# Designing a minibinder for an FkbM family methyltransferase

The target is an FkbM family methyltransferase from Sulfolobus islandicus.

Target sequence: MIFTYGKTRIEVPPGYEFVYYATFIAGEWDFLKVRKSDMVLDAGAFIGDFTVKVAKKAKEVVAVEPLPWAFQLLKKNVEMNELKNVVLVNKALYDVDGVKVKISDEGTASKIGIEVETTTVESLGKFSVVKMDIEGAEGKLFERREWLSYVKQKSYTVKRT

Starting binder: NELQEIIDQLEALLKELAELTDADDDDDDDDDDDDEAIGKIPPKVLRRILRRLRRLLRRFARLDPENYTKRDRRIIRAAARTVRRIRRVLRRR

Predicted complex (target, then binder):
């Protein structure tokens, strides 16, 4: 289903229509104030709802989504909105670059998971705004503090063990 | 009306989950503790709550209401955040 919010269009998969309402109507991420000078990391971009909402306000958005089917929609949504300042990354955000990990995919009948390649925040760049909605790896990412020194606004939660 | 019914049922499910985690109502926004507390809930219970939240959110999407109160937006945000948290916890297993 394709929703329209102003001049922005977003396609959402069946059963995920709430993503449009949460991001665009309820303003789930609106506490992140994106400026034209901001380098934005959309970690766990899913279908690109946050990315397409903020891209015209940002200097650049790097959108990271490991799930292949979600990444296909992310790419479609970026292209449909003619966004030129978005870098798309079909990898899992992790503390180690260039290895293979298995992730869960609730969008399929598979119980085995999907093998994806990893990347690090450091490999992607320096970001002033970070939206992070990823599985399992968050705590290890926050143990490395170099990239944190550039972050002015963040949505991520610190992992608690 | 139908919008208010959906919002009330979403709020009731959020309160049910909060009771299972013994969560506090104060304004201290320490959301990181919720993932750990949710992780102590049996997966069968979490899957039941997740199914109910998703069903209500699908009804909300089909309704496509034109007007939202401040309460409506707050509850929709909380419900969406909760769906993501439960899915994150279930995926770790």
């Amino acid at each position: 289903m394709i929703f329209t919010y102003g001049k922005t269009r977003i396609e959402v998969p069946p059963g995920y229509e709430f993503v449009y309402y949460a991001t665009f109507i309820a303003g789930e991420w609106d506490f992140l104030k994106v400026r034209k000078s901001d380098m934005v990391l959309d970690a766990g971009a899913f279908i690109g709802d946050f990315t397409v909402k903020v891209a015209k306000k940002a200097k650049e958005v790097v959108a990271v989504e490991p799930l292949p089917w979600a990444f296909q929609l992310l790419k479609k949504n970026v292209e449909m909105n003619e966004l030129k300042n978005v870098v798309l990354v079909n990898k899992a955000l992790y503390d180690v670059d260039g290895v293979k990990v298995k992730i869960s995919d609730e969008g399929t009948a598979s119980k085995i998971g999907i093998e994806v390649e990893t990347t690090t925040v450091e490999s992607l760049g320096k970001f002033s705004v970070v939206k992070m909605d990823i599985e399992g790896a968050e705590g290890k990412l926050f143990e490395r503090r170099e990239w944190l020194s550039y972050v002015k606004q963040k949505s991520y939660t610190v992992k608690r063990t | 009306n139908e919008l208010q019914e959906i919002i009330d049922q979403l709020e009731a499910l959020l309160k049910e989950l909060a009771e299972l985690t013994d969560a506090d109502d104060d304004d201290d926004d320490d959301d990181d503790d919720d993932d750990e507390a949710i992780g102590k809930i049996p997966p069968k219970v979490l899957r039941r709550i997740l199914r109910r939240l998703r069903r209500l959110l699908r009804r909300f999407a089909r309704l496509d209401p034109e007007n939202y109160t401040k309460r409506d937006r707050r509850i929709i945000r909380a419900a969406a955040r909760t769906v993501r948290r439960i899915r994150r916890v279930l995926r770790r297993r």

All structures and binding effects described here are computed, and none is measured.

## 1. D33F

Modeling suggests that with D33F the binder keeps about the same affinity. The change replaces an acidic loop residue with an aromatic one, but neither version settles into a reliable position on the target. The starting design remains the parent, the best so far and the basis for the next change.

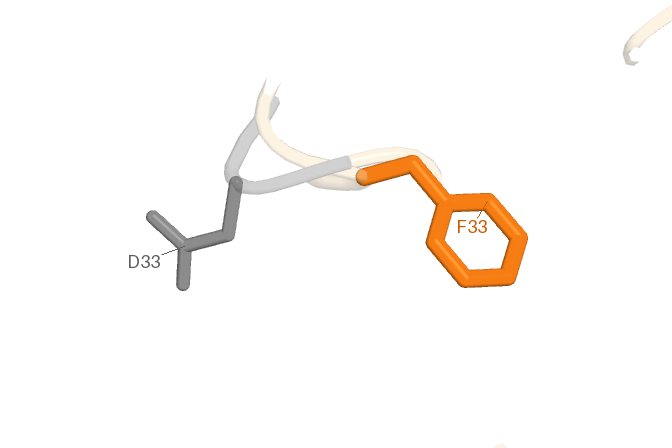
D33F with the old binder overlaid on the new pose, the old side chain gray and the new one orange; target residues, blue in close-ups, are too distant to appear. Here and below, any dashes link polar atoms that lie close in one sampled model; the description keeps to bonds found in a majority of the models.

## 2. L57F

The predicted effect of L57F is strongly favorable for binding. With leucine at this position in helix 3, the binder has no dependable placement. Phenylalanine rests against the target's Glu17, Phe18 and Tyr21, and its flat ring probably anchors the helix on that largely aromatic patch. This design becomes the parent.

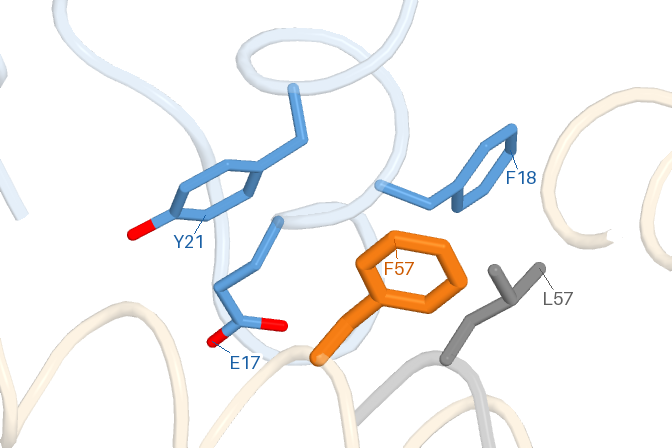
L57F beside the target's Glu17, Phe18 and Tyr21.

## 3. A80V

If we introduce A80V, we see much looser predicted binding. Both side chains, in helix 4, touch the target's Ala22, but with valine the binder's Ile76 loses contact with target Ala26. The helix likely sits too close here to accommodate a branched side chain, and Ala80 stays.

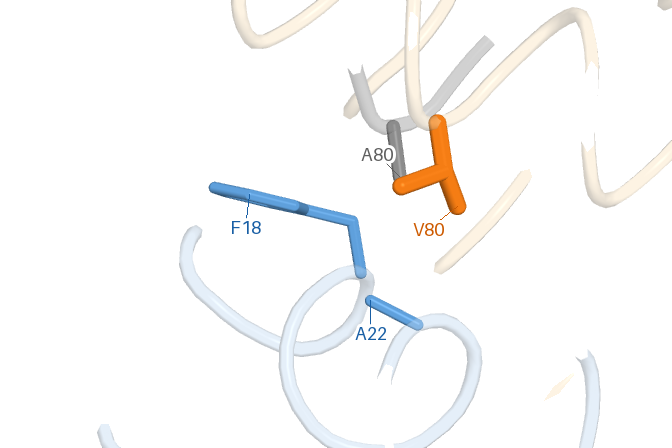
A80V with the target's Phe18 and Ala22.

## 4. R87E

Under R87E, the modeled interface becomes neither stronger nor weaker. Arg87, in helix 4, lies against target Tyr16, hydrogen bonds to it and forms a salt bridge with Glu106. Glutamate only grazes Tyr16 and Phe18, while the binder's Arg54 gains contact with target Gly15. The arginine's bonds appear dispensable, though with no improvement the parent stands.

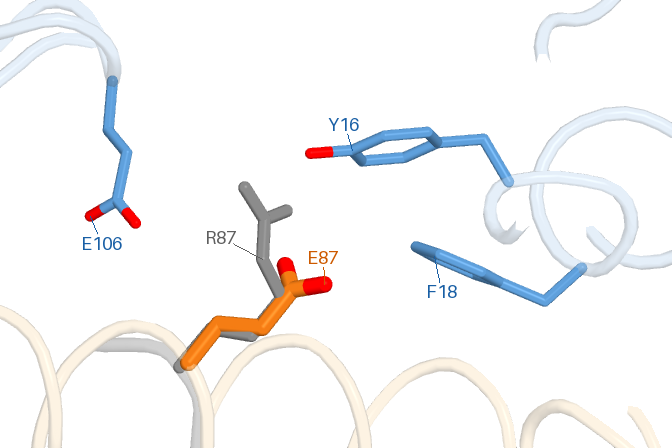
R87E with the target's Tyr16, Phe18 and Glu106.

## 5. V83M

Next to the parent, the V83M design is predicted to bind about equally well. Valine and methionine both reach from helix 4 to the target's Phe18. The longer, flexible side chain seems to fit without adding anything useful, so the change is not kept.

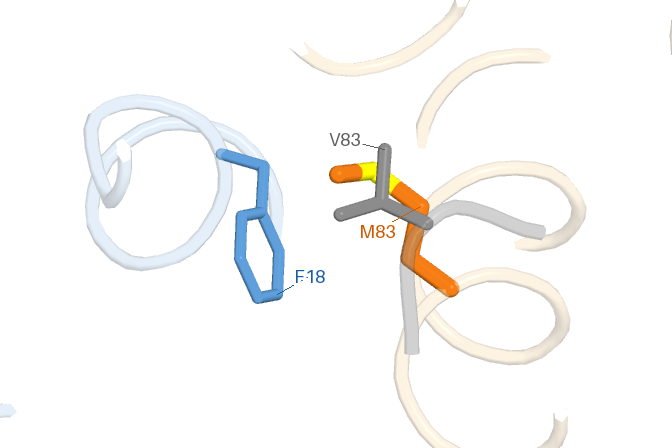
V83M next to the target's Phe18.

## 6. D35W

Relative to the parent, D35W leaves the computed interaction essentially unchanged. Neither aspartate nor tryptophan at this helix 2 position makes lasting contact with the target. A large ring presumably needs a surface to lie against before it can help, and the parent is retained.

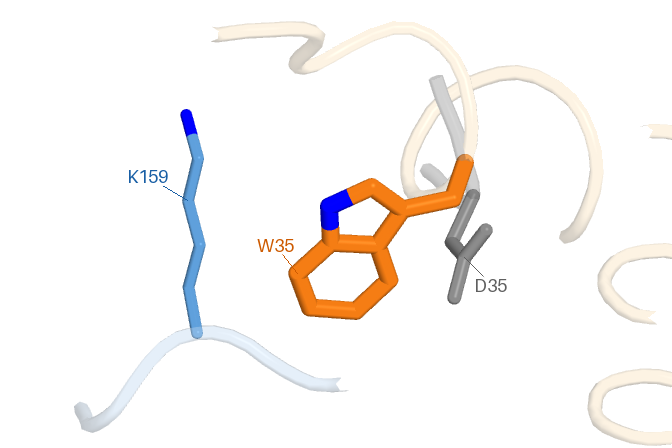
D35W and the target's Lys159.

## 7. R91F

Modeling suggests that the binder holds its affinity upon R91F. Arg91, in helix 4, touches the target's Glu106 and forms salt bridges with Glu106 and Glu135. Phenylalanine preserves only the touch on Glu106. Those charge pairs may be worth little because water competes for them. The change is set aside.

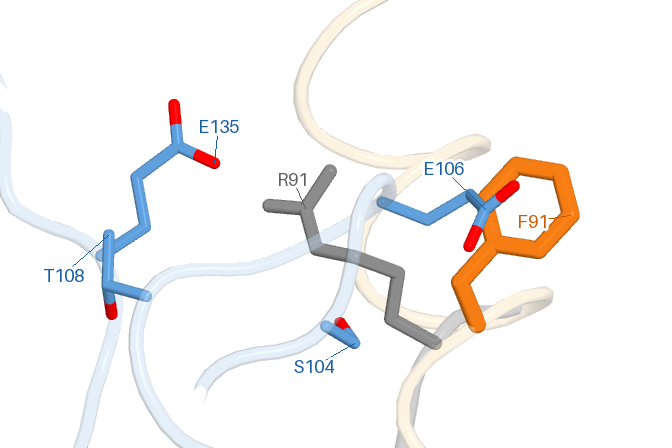
R91F with the target's Ser104, Glu106, Thr108 and Glu135.

## 8. D32E

For D32E, the predicted effect on binding is neutral. The loop residue Asp32 meets the target's Lys159 in a salt bridge, whereas the longer glutamate finds no stable partner despite having the same charge. That bridge seems to contribute little, and the parent carries on.

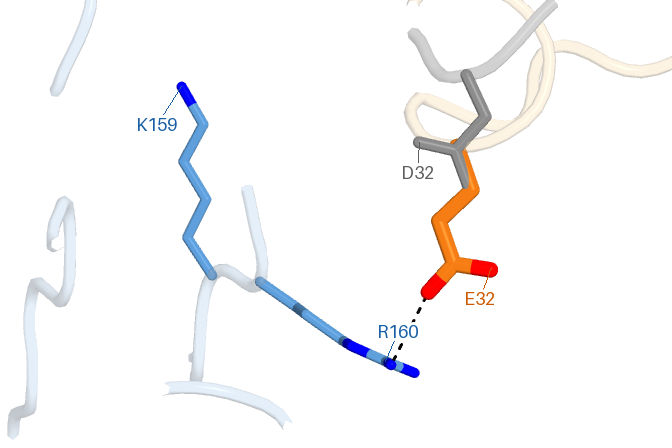
D32E with the target's Lys159 and Arg160.

## 9. R92Q

If we introduce R92Q, modeled binding holds steady. Near the end of helix 4, neither arginine nor glutamine consistently touches the target in this pose, which may explain why removing the charge matters so little. Arg92 stays.

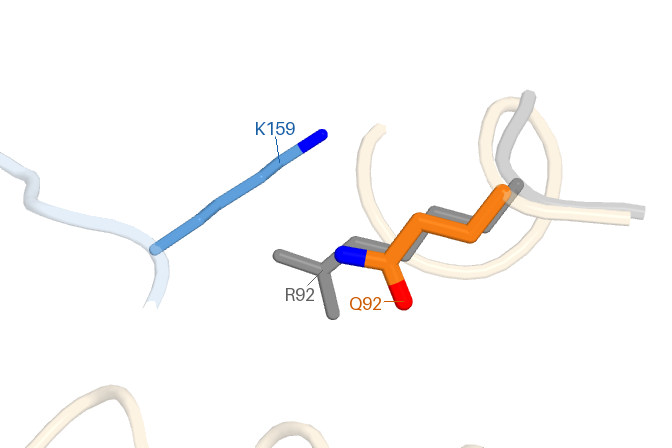
R92Q and the target's Lys159.

## 10. F57W

Under F57W, the interface is predicted to become much weaker. Tryptophan still contacts the target's Phe18 and Tyr21, but not Glu17. The binder's Arg58 also loses Glu17, and Arg54 loses its hydrogen bond to the backbone of target Gly15. The double ring is probably too bulky for helix 3 to seat properly, and the change is dropped.

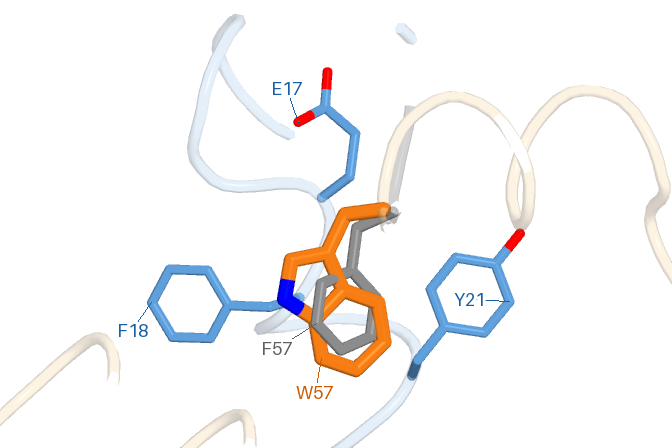
F57W beside the target's Glu17, Phe18 and Tyr21.

## 11. R87Q

Compared with the parent, the R87Q design has similar predicted affinity. Glutamine gives up the arginine's bonds to target Tyr16 and Glu106 and only brushes Tyr16 and Phe18. Positive, negative and neutral side chains all fare alike at position 87, suggesting that its charge matters little. The parent is unchanged.

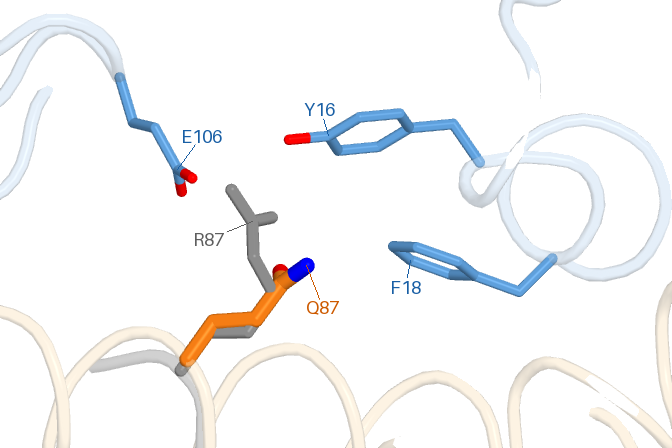
R87Q with the target's Tyr16, Phe18 and Glu106.

## 12. R84F

Relative to the parent, R84F weakens the modeled interaction. Arg84, in helix 4, leans on the target's Phe18 and forms a salt bridge with Glu28. Phenylalanine touches Phe18 and Val19 but cannot pair with the acid. The binder's Arg73 and Arg77 also lose hydrogen bonds to the backbone of target Ile25 and Ala26, respectively, and Phe57 slips off Glu17. Arginine likely suits this site by offering both a hydrocarbon stem and a charged tip, and it stays.

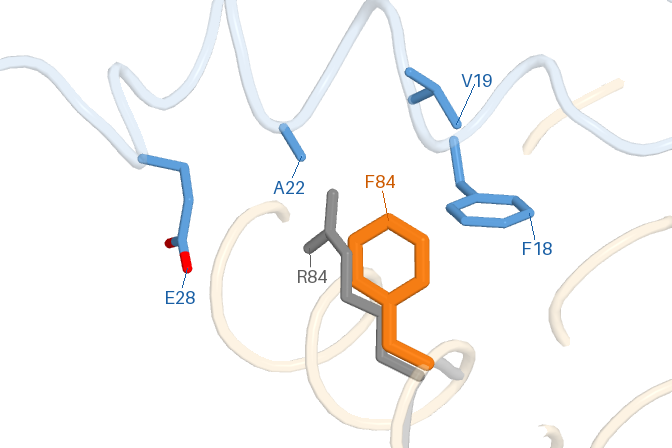
R84F with the target's Phe18, Val19, Ala22 and Glu28.

## 13. F57M

Modeling suggests that the binder loses much of its affinity upon F57M. Of the ring's three target partners, methionine keeps only Phe18, and the binder shifts. Its Asp64 gains a hydrogen bond to target Tyr21, but Phe60 loses its backbone bond to that residue, Arg54 its bond to Gly15, and Arg58 its contact with Glu17. A flexible chain seems a poor substitute for the ring, so Phe57 remains.

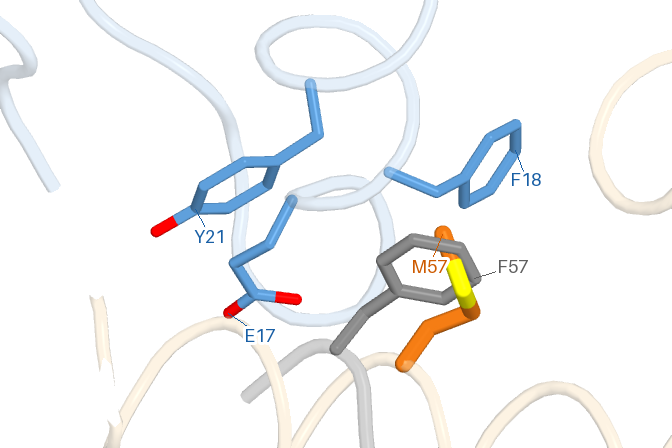
F57M beside the target's Glu17, Phe18 and Tyr21.

## 14. F57Y

The computed effect of F57Y on binding is roughly neutral. Tyrosine meets the same target residues as phenylalanine: Glu17, Phe18 and Tyr21. The shared six-membered ring is probably what counts, with the hydroxyl merely tolerated. The parent keeps phenylalanine.

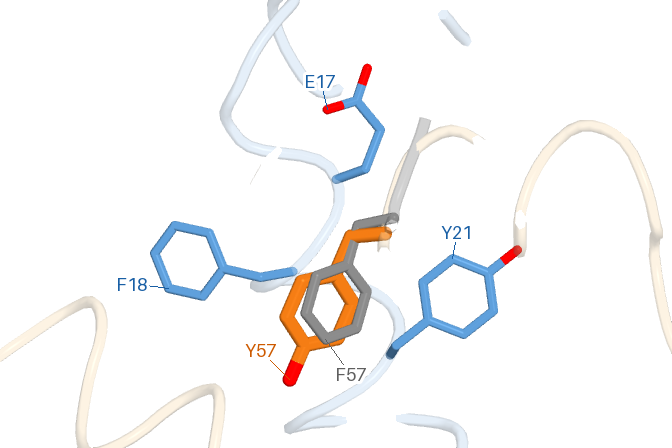
F57Y beside the target's Glu17, Phe18 and Tyr21.

## 15. D31Y

If we introduce D31Y, predicted binding stays about level. This loop position has no persistent target contact with either side chain. The binder's Arg58 lets go of target Glu17 at no evident cost, so that contact alone seems not to be decisive. The change is not adopted.

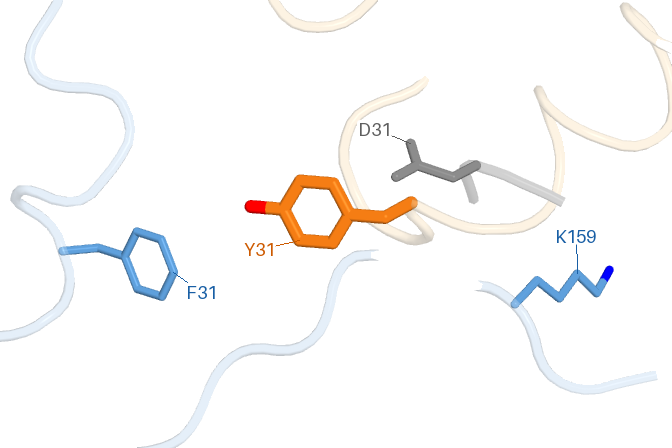
D31Y with the target's Phe31 and Lys159.

## 16. F57I

Under F57I, the modeled interface becomes far weaker. Isoleucine holds none of the ring's contacts with target Glu17, Phe18 and Tyr21, and the binder takes a different pose. Together with leucine and methionine, this suggests that hydrophobicity is not enough without the ring's shape. Phe57 is retained.

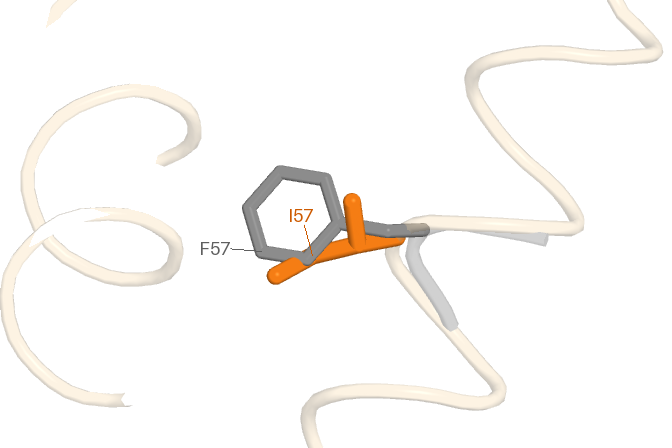
F57I with the old binder overlaid on the new pose and no target residue near enough to show.

## 17. V83A

Next to the parent, the V83A design is predicted to bind better. Alanine still touches the target's Phe18, and the binder shifts. Its Arg54 now lies against target Gly15 and Phe18, and Ala61 against Tyr21. In exchange, Phe57 leaves Glu17, and the backbones of Phe60 and Ala61 lose hydrogen bonds to Tyr21. Since methionine is tolerated here, valine is unlikely to be simply too large, but alanine may allow a snugger arrangement. This design becomes the parent.

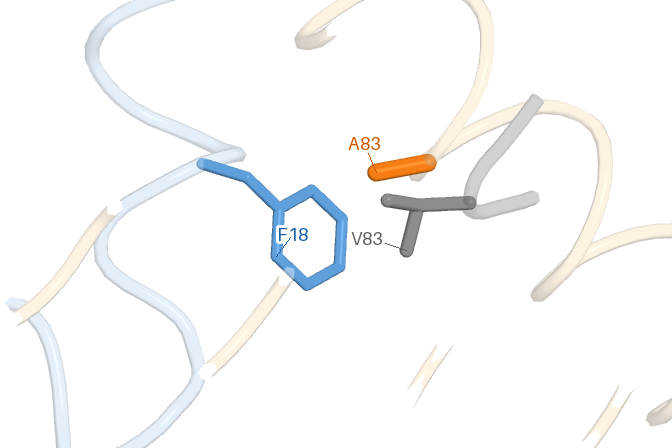
V83A next to the target's Phe18.

## What this target wants

The best design carries L57F and V83A. It has a confidently modeled interface and is predicted to bind far better than the starting design.

Final binder: NELQEIIDQLEALLKELAELTDADDDDDDDDDDDDEAIGKIPPKVLRRILRRLRRLFRRFARLDPENYTKRDRRIIRAAARTARRIRRVLRRR

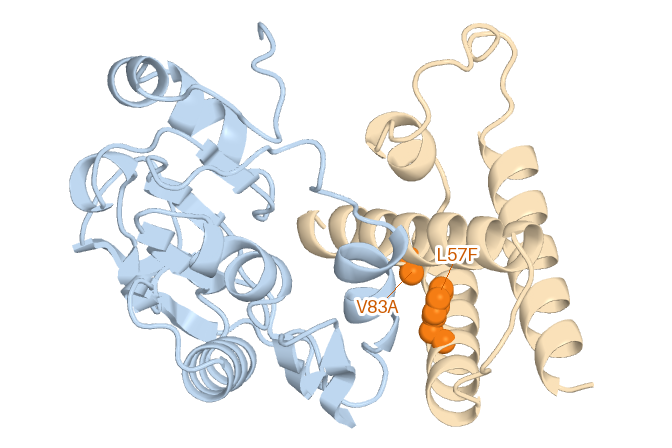
The final complex, with the target pale blue, the binder pale orange and the side chains that differ from the start as orange spheres.

The predictions favor a binder whose helices 3 and 4 gather around the target's Phe18, Tyr21 and Ala22. Position 57 needs a single aromatic ring, phenylalanine or tyrosine, against Phe18 and Tyr21. Alanine is preferred at position 80, facing Tyr21 and Ala22, and at position 83, facing Phe18. Arginine suits position 84, where in the final model it contacts Phe18 and Trp29, hydrogen bonds to Thr23 and the Val19 backbone, and forms salt bridges with Glu28 and Asp49.

Other contacts surround this core, though no change tests them directly. The binder's Phe60 and Ala61 lie against target Tyr21, while Arg54, Arg77 and Arg81 bond to the target backbone at Gly15, Ile25 and Ala26, respectively. Arg88 pairs with target Glu28 and Asp133.

The changes tried at binder positions 31 to 33, 35, 87, 91 and 92 make little predicted difference, although the last three touch the target in the final pose. The predictions argue against tryptophan or aliphatic side chains at 57, valine at 80, and trading Arg84 for phenylalanine.